The target is Protein GrpE 2 from Actinomycetes, and the binder is an 82-residue minibinder.

Target sequence: MPTRPQEPDRAASDPVEPVPEGAGRPPRGDLPQPGPPARPEATNGEPGPDAAGPAPAEDEYTTAIQELEDRWRRTLADLDNLRKRHARELERERAVERSRTAAAFLPVLDNLELALTHAGADPGAIVEGIRAVRDQAVNVLELLGYPRHAETGVAFDPARHEVVGVVQDPDAPPGTVVEVLRPGYGDGERQLRPAAVTVTKRE

Starting binder sequence: GPSAAVKFRLRALAQTQAQYFASQGGDSPDDKEMKAIFKEILARIDEDDPEWMKKAIKKLLEKITLPGQKKQLENLDRMLDQ

Predicted complex (target, then binder):
């Protein structure tokens, strides 16, 4: 039963950049930048240099400009509040997921402690204990959405493998994985790392 | 009784799964059933009852779809048949 694992496409705890207050200047960071101001031509509501005693139509025009500016400022404030709330929610979600991931490894650490406690009593069993705890950690990664790739005898797959060596093996088709020097975890866009493999030579 | 290796690995699997489902916060009927299975395994693993362990592994094989974990359970099932 797969629950959807977290996507590991970036650091789980990126800091939230503060949103500058009040100005129409674009903020830095992950948040979408505001588009150009929606208000009509910012300075086009002013009459020419004739500022003395505006006519009644100029008073209504000035009032309309002030109302649009007030709405613009409220909209900027609303956007700023939304960005701040979103940033806090994101930070909270990242912290929760980080804790869930760390907690998933606690049984692995517990069993390492147990294996170390018993290592002197049965040295012949230590290798099997280490292997079992390794397999347990692999299970955690698979539950989190990062299956292990360590099989030999399979065809090279660029979504899972990185070639670090080439050998001749006349008994295997070209492009067959013959040795896995370091296991890989995850697939494609959700890859943590590819398996480092040697493959058979193409001819 | 089953070998110490089988017992250790089944306990480790149950510990890992129980921790994972506890951290997910889900309360679906399927999540509750899985939590109950792993809790029962952890409570009974020290009874050294091979028939119960076989049934528990069978029940897990019906529910677990992740290939690596399924392969590990199949290996444990095979080891209990020996």
């Amino acid at each position: 039963m797969p629950t959807r694992p977290q996507e590991p496409d970036r650091a789980a705890s990126d800091p939230v950049e503060p949103v500058p207050e009040g100005a129409g200047r674009p903020p830095r960071g992950d948040l979408p930048q505001p588009g150009p101001p929606a208000r009509p031509e910012a300075t086009n509501g002013e009459p020419g240099p004739d500022a003395a005693g505006p006519a009644p139509a100029e008073d209504e025009y000035t009032t309309a400009i002030q109302e649009l500016e007030d709405r613009w400022r409220r909209t900027l404030a609303d956007l700023d509040n939304l960005r701040k709330r979103h940033a806090r929610e994101l930070e909270r979600e990242r912290a929760v997921e980080r804790s869930r991931t760390a907690a998933a490894f606690l049984p692995v650490l517990d069993n390492l402690e147990l294996a170390l406690t018993h290592a002197g009593a049965d040295p012949g069993a230590i290798v099997e204990g280490i292997r079992a705890v390794r397999d347990q950690a692999v299970n955690v990664l698979e539950l989190l959405g990062y299956p292990r790739h360590a099989e030999t005898g399979v065809a090279f797959d660029p979504a899972r493998h990185e070639v670090v060596g080439v050998v001749q093996d006349p008994d295997a088709p070209p492009g067959t994985v013959v040795e896995v020097l370091r296991p890989g975890y995850g697939d494609g866009e959700r890859q943590l790392r590819p398996a480092a493999v040697t493959v058979t030579k193409r001819e | 009784g089953p070998s110490a290796a089988v017992k250790f690995r089944l306990r480790a699997l149950a510990q890992t799964q129980a921790q994972y489902f506890a951290s997910q916060g889900g309360d679906s009927p399927d999540d509750k059933e899985m939590k109950a299975i792993f809790k029962e395994i952890l409570a009974r693993i020290d009874e050294d009852d091979p028939e119960w362990m076989k049934k528990a592994i069978k029940k897990l094989l019906e529910k677990i779809t992740l290939p690596g974990q399924k392969k590990q359970l199949e290996n444990l099932d095979r080891m209990l048949d020996q």

Everything below, structures and outcomes alike, is computed: the verdicts rest on how a model rates each interface, not on measured affinities.

Evaluated Q69D. This binder is predicted to bind much more weakly than the parent sequence, which here is the starting binder. Q69 sits in the binder's helix 4, where its side chain H-bonds to the backbone of target N139, its own backbone H-bonds to E142, and it packs against N139 and L143. With D69 the model finds no pose it trusts, so no replacement contacts can be read. A likely reason is charge: D brings a negative group close to the target's acidic E142.

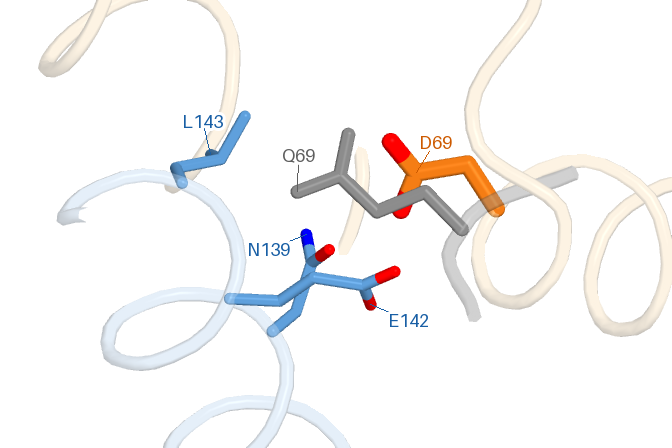
Q69D in close-up, with the old side chain in gray, the new one in orange and target residues N139, E142 and L143 in blue. In every panel, a dashed line is a polar contact in that particular model; the text counts only contacts that most of the models share.

When L66Y is introduced, the complex with the target is predicted to be about the same. L66 lies in a binder loop and rests against target E142 and L143. Y66 touches the same two residues. Presumably the aromatic ring offers L143 a nonpolar surface much as leucine does. The substitution is not carried forward.

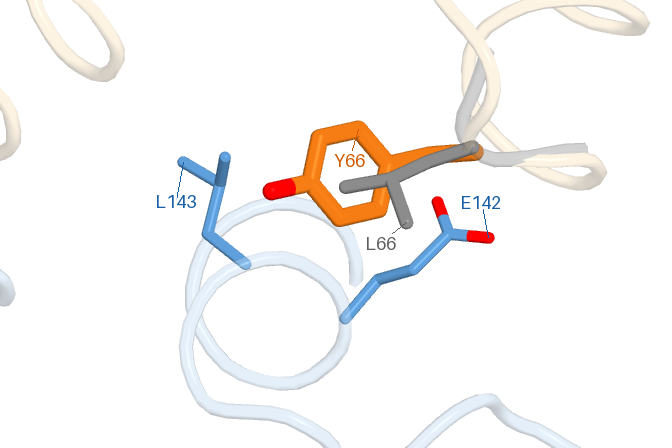
L66Y in close-up beside target residues E142 and L143.

Swap in R9S and the binder ends up a much weaker one, by prediction. R9 is on the binder's helix 1, packing against target A132 and forming a salt bridge with D135. S9 leaves the model without a reliable pose. Serine is short and uncharged, so it can't replace the salt bridge, and that is the probable cause. The parent sequence stays as it was.

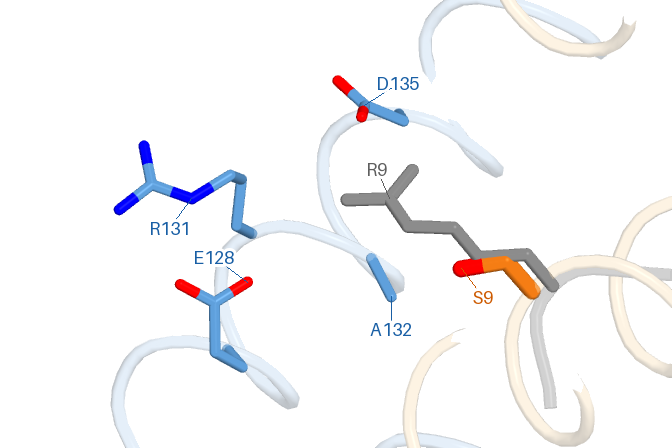
R9S in close-up, with target residues E128, R131, A132 and D135.

If L66F is tested, it should come out roughly level with the parent sequence, according to the model. As with tyrosine at this loop position, F66 keeps the leucine's contacts with target E142 and L143. It seems that one nonpolar side chain can stand in for another here, with no predicted gain from the ring. L66 stays.

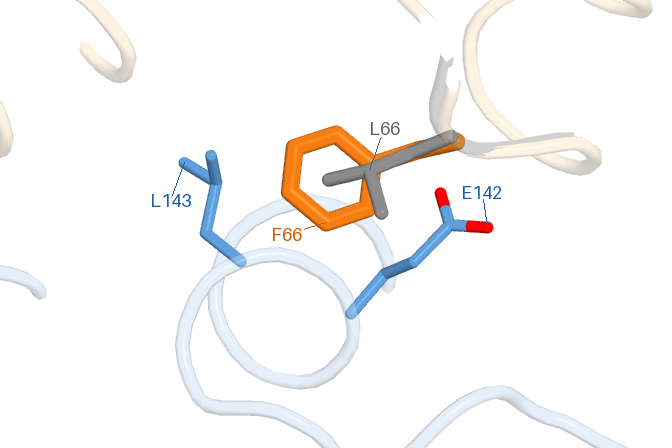
L66F in close-up, with target residues E142 and L143.

S23T yields a binder that, compared to the parent sequence, is predicted to grip the target more firmly. Residue 23 is on the binder's helix 1, and both S and T pack against target R100 while H-bonding to it through the backbone. The changes are elsewhere: binder Q24 now packs on R100, and the Q72 side chain H-bonds to the backbone of D135 instead of to N139. Q69 loses its side-chain contacts with N139. Threonine's extra methyl may help by adding a little nonpolar surface, but the contacts don't settle it. S23T is kept, and the parent sequence now carries it.

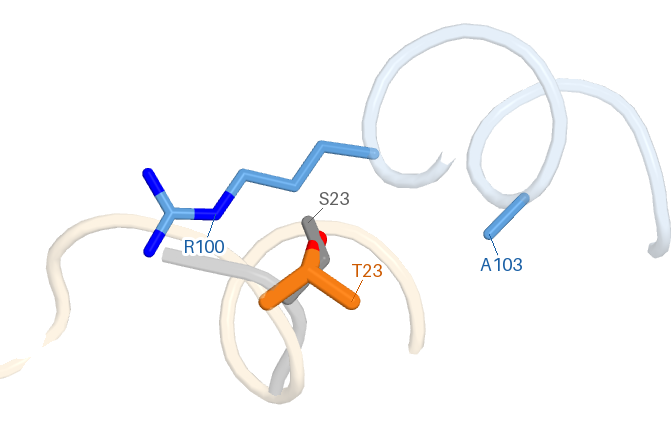
S23T in close-up, with target residues R100 and A103.

Evaluated A12S/Q15I/Q19K. This binder is predicted to bind far more weakly than the parent sequence. All three residues are on the binder's helix 1. A12 packs on target Q136 and H-bonds to it through its backbone, Q15 H-bonds to N111, and Q19 packs against A103, A104 and P107. The triple variant has no dependable modelled pose. Isoleucine can't make Q15's side-chain H-bond, which may contribute, but three substitutions arrived together and the blame can't be divided. None is kept.

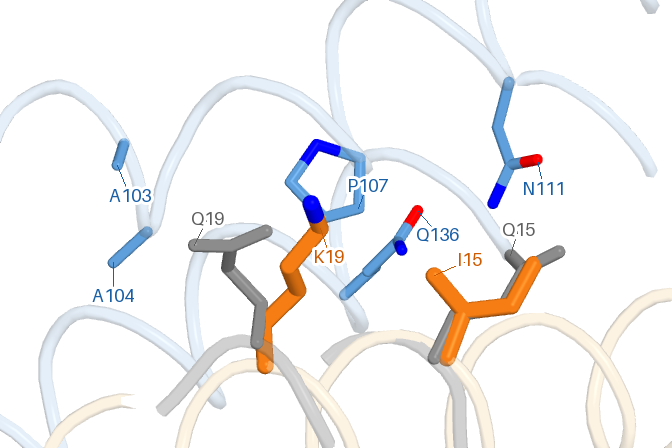
Q19K and Q15I in close-up, with target residues A103, A104, P107, N111 and Q136.

When R9I/T16Q/L66R is introduced, the complex with the target is predicted to be much weaker. In the parent sequence, R9 now has salt bridges to both E128 and D135 of the target and packs on A132. T16, also on helix 1, H-bonds to Q136 and packs on V140, while L66 covers E142 and L143. No trustworthy pose comes back for the variant. Losing the positive charge at R9 is a plausible contributor, in line with R9S, though this design doesn't isolate it. The parent sequence is unchanged.

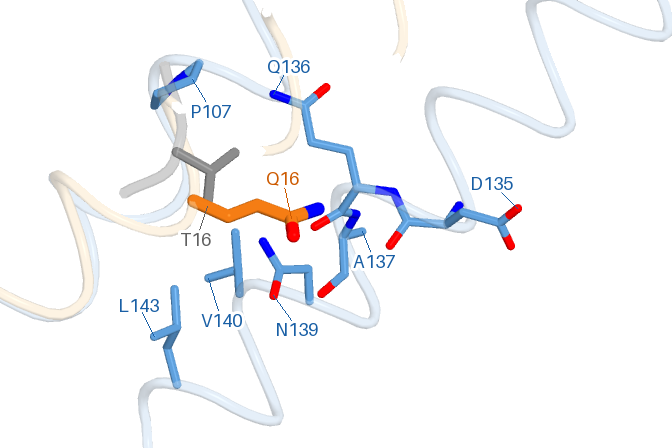
T16Q laid onto the earlier design's pose, with target residues P107, D135, Q136, A137, N139, V140 and L143.

Swap in L66Y again, this time alongside T23, and the binder ends up a much weaker one in the model's view. That is odd, because Y66 still packs on target E142 and L143, just as L66 does. The only recorded loss is the H-bond from binder Q72 to the backbone of D135. One H-bond seems a thin explanation for so large a drop, so the contacts don't really account for it. L66 stays.

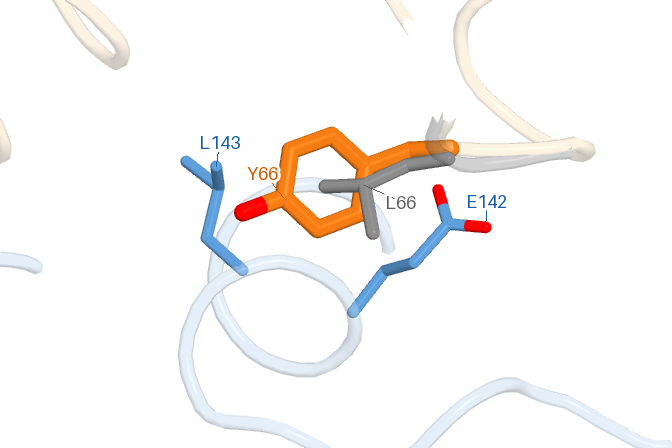
L66Y in close-up in the S23T background, with target residues E142 and L143.

If R9L/Y20A/Q69E is tested, it should come out far behind the parent sequence, by prediction. R9 supplies the salt bridges to target E128 and D135, Y20 on helix 1 packs on L143, and Q69 H-bonds to N139 with its side chain and to E142 with its backbone. The model can't place the variant with confidence. Leucine removes the charge that pairs with two target acids, which probably hurts, but the share due to each substitution is unknown. All three are dropped.

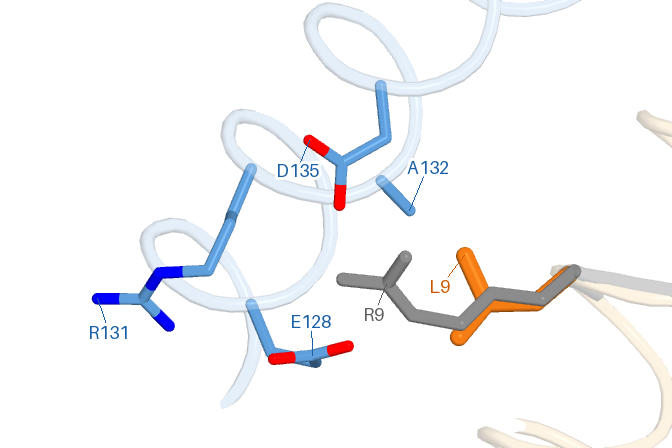
R9L laid onto the earlier design's pose, with target residues E128, R131, A132 and D135.

Y20H yields a binder that, compared to the parent sequence, is predicted to grip the target about as firmly. H20 still packs on target L143, as Y20 does, while the neighboring binder residue Q24 loses its contact with R100. Histidine is smaller than tyrosine but still aromatic, which may be why it serves against L143. On its own, the substitution isn't carried forward.

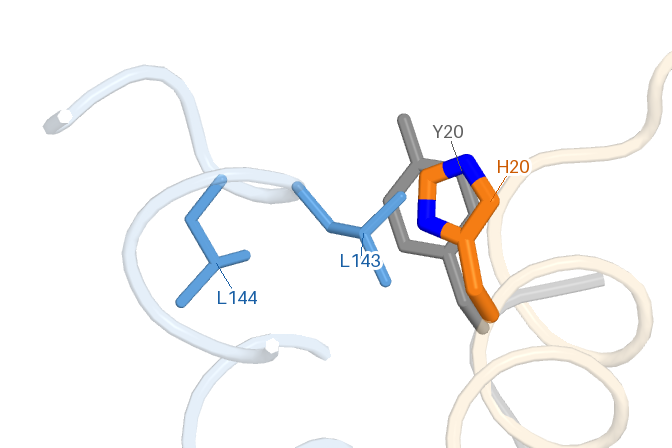
Y20H in close-up, with target residues L143 and L144.

Evaluated F8Q/T16H/L66K. This binder is predicted to bind far more weakly than the parent sequence. F8, near the start of helix 1, packs against target N111, A132 and V133. T16 H-bonds to Q136 and packs on V140, and L66 covers E142 and L143. The variant gets no pose worth trusting. Replacing F8 and L66 with polar or charged side chains probably costs nonpolar contact, though the three effects can't be separated. The parent sequence stands.

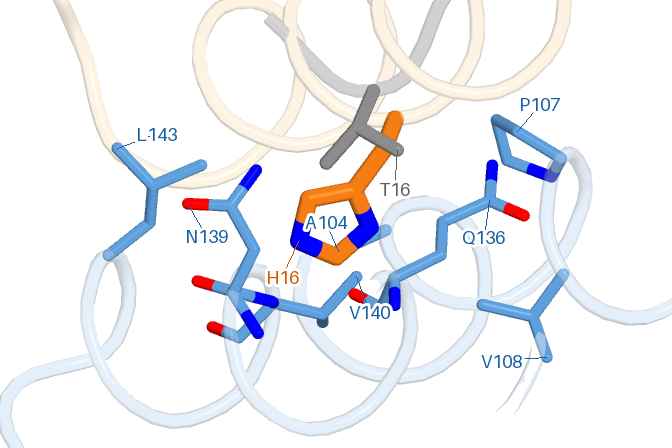
T16H laid onto the earlier design's pose, with target residues A104, P107, V108, Q136, N139, V140 and L143.

When Q17N/Y20H/Q24Y is introduced, the complex with the target is predicted to be tighter. All three are on the binder's helix 1. Q17 packs on target L143, whereas N17 H-bonds to N139. H20 keeps Y20's contact with L143. Q24 only packs on R100, while Y24 packs on E97, R100 and L144 and H-bonds to E97. Two contacts go: Q19 with A104, and T23's backbone H-bond to R100. Y20H alone made little difference, so the gain probably involves N17, Y24 or the combination. Tyrosine's larger, partly polar side chain fits the added contacts at 24. All three substitutions join S23T in the parent sequence.

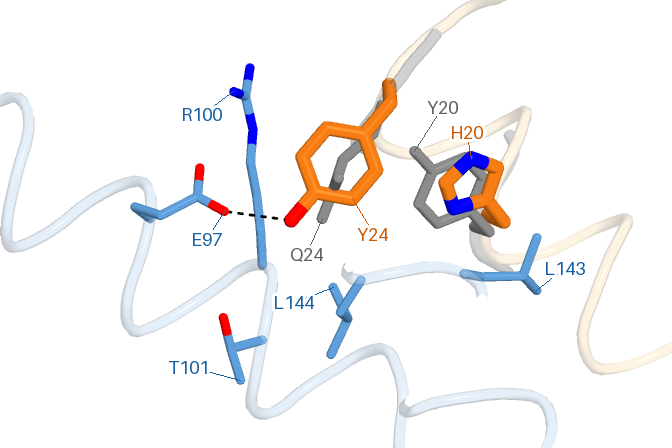
Q24Y and Y20H in close-up, with target residues E97, R100, T101, L143 and L144.

Swap in R9N and the binder ends up a much weaker one, again by prediction. This time the model does give a pose to read. N9 still packs on target A132, but both salt bridges, to E128 and D135, are gone. Binder Q69 picks up contacts with N139, while N17 loses its H-bond there and Q72 stops packing on D135. Asparagine is polar but neutral, so the missing positive charge is the natural suspect. R9 stays.

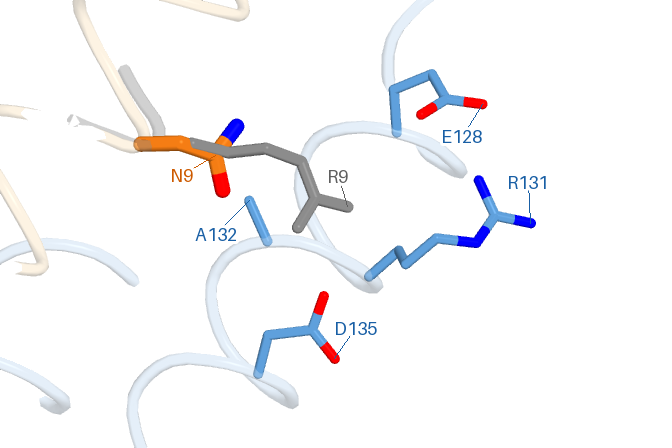
R9N in close-up, with target residues E128, R131, A132 and D135.

If L66Y is tested in this newer background, it should come out about level with the parent sequence, the model suggests. Y66 once more packs on target E142 and L143. Around it, Q72 gains an H-bond to N139 but no longer packs on D135, N17 loses its H-bond to N139, and Y24 loses E97 as a packing partner. Keeping a nonpolar surface on L143 may be enough to hold position. The substitution isn't adopted.

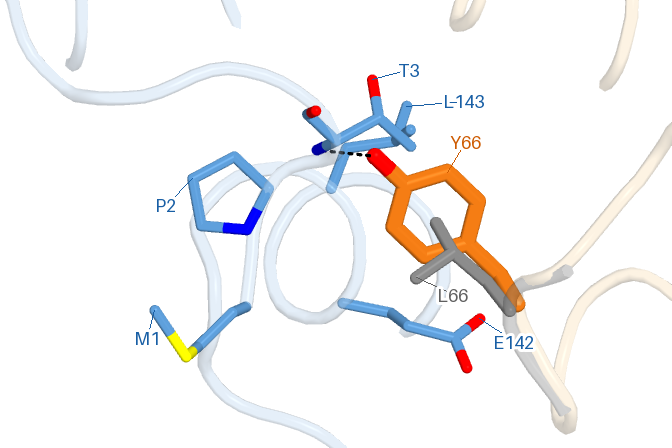
L66Y in close-up in the newer background, with target residues M1, P2, T3, E142 and L143.

K35A yields a binder that, compared to the parent sequence, is predicted to grip the target more firmly. K35 is on the binder's helix 2 and has no steady contact with the target; neither does A35. The one recorded gain is on helix 1, where L13 now packs on target N139. How a change away from the interface would bring that about isn't clear from the contacts. K35A is kept and becomes part of the parent sequence.

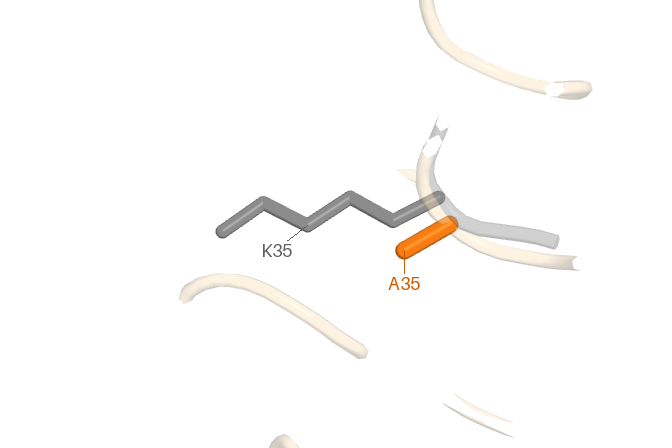
K35A in close-up, with no target residue near enough to be drawn.

Evaluated Q15N. This binder is predicted to bind more weakly than the parent sequence. Q15's side chain H-bonds to target N111. N15 loses that bond and makes only marginal contact with P107, and F8 no longer packs on L114. Asparagine carries the same amide on a shorter side chain, so reach is the likely problem. Q15 stays.

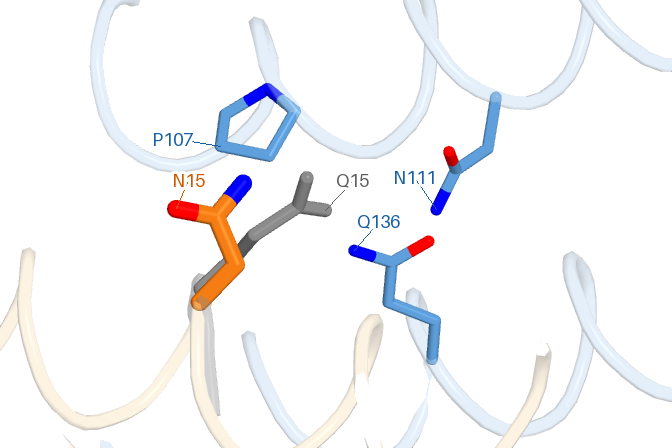
Q15N in close-up, with target residues P107, N111 and Q136.

When E47D is introduced, the complex with the target is predicted to be about the same. Residue 47 is on the binder's helix 2 and has no steady target contact in either version. The substitution also keeps the negative charge, so a flat result is unsurprising. It isn't carried forward.

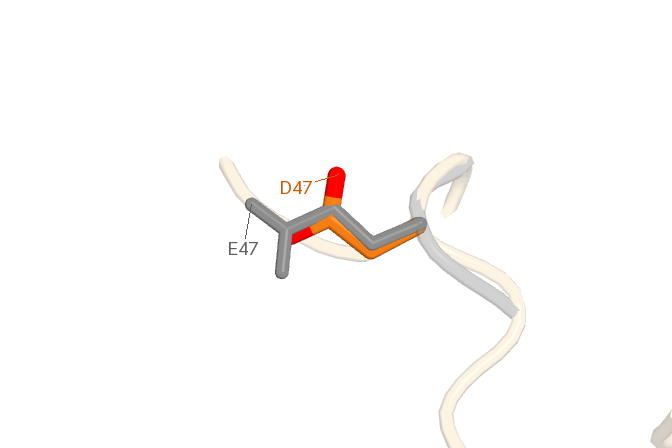
E47D in close-up, with no target residue near enough to be drawn.

Swap in L13M/Q19M/L66N and the binder ends up a much weaker one, as modelled. M13 has only a slight contact with target N139, where L13 packs properly. M19 packs on A104 and P107 but loses Q19's side-chain H-bond to the backbone of A103. N66 grazes E142 and misses L143. Elsewhere A5 loses E128, N17 loses its H-bond to N139 and G68 loses its backbone H-bond to E142, despite new contacts to N139 from T16 and Q69. Polar N66 is a poor match for L143, but the three substitutions can't be ranked. None is kept.

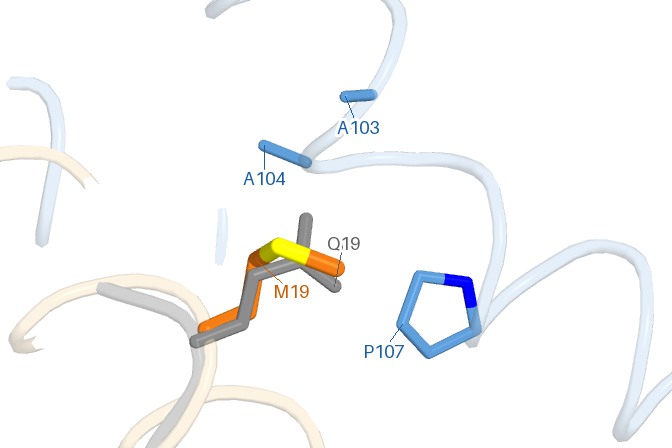
Q19M in close-up, with target residues A103, A104 and P107.

The best design overall is therefore the starting binder with Q17N/Y20H/S23T/Q24Y/K35A, predicted to be far stronger than the start.

Final binder sequence: GPSAAVKFRLRALAQTNAQHFATYGGDSPDDKEMAAIFKEILARIDEDDPEWMKKAIKKLLEKITLPGQKKQLENLDRMLDQ

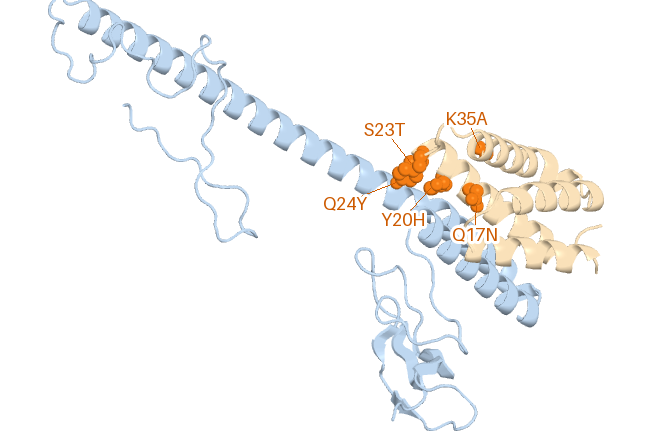
The whole final complex, with the target in pale blue, the binder in pale orange and the side chains that differ from the start as orange spheres.

So what does this target want? The predictions favor a binder helix that lies along it with a positive charge at 9, facing E128 and D135. Every replacement tried there, alone or in company, goes with a large predicted loss. Position 15 favors a side chain that can H-bond to N111 with glutamine's reach; asparagine falls short. At 66, keep something nonpolar against L143: L is the safe choice, F looks equivalent in the one background tried, and Y is level in two backgrounds but much worse in a third. Polar or charged residues at 66 appear only in losing combinations.

Near the other end of helix 1, T at 23 is favored over S, and an aromatic at 20 suits L143, with Y and H about equal. N17 and Y24 look useful for reaching N139 and the E97/R100/L144 patch, but they were only tried together. At 69, keep the neutral Q: D fails alone, and E appears only in a failed combination. F8, A12, T16 and Q19 also make contacts worth preserving, though their substitutions were never tested singly. Finally, don't ignore residues away from the interface: K35A is predicted to help for reasons the contacts don't reveal, while E47D changes little.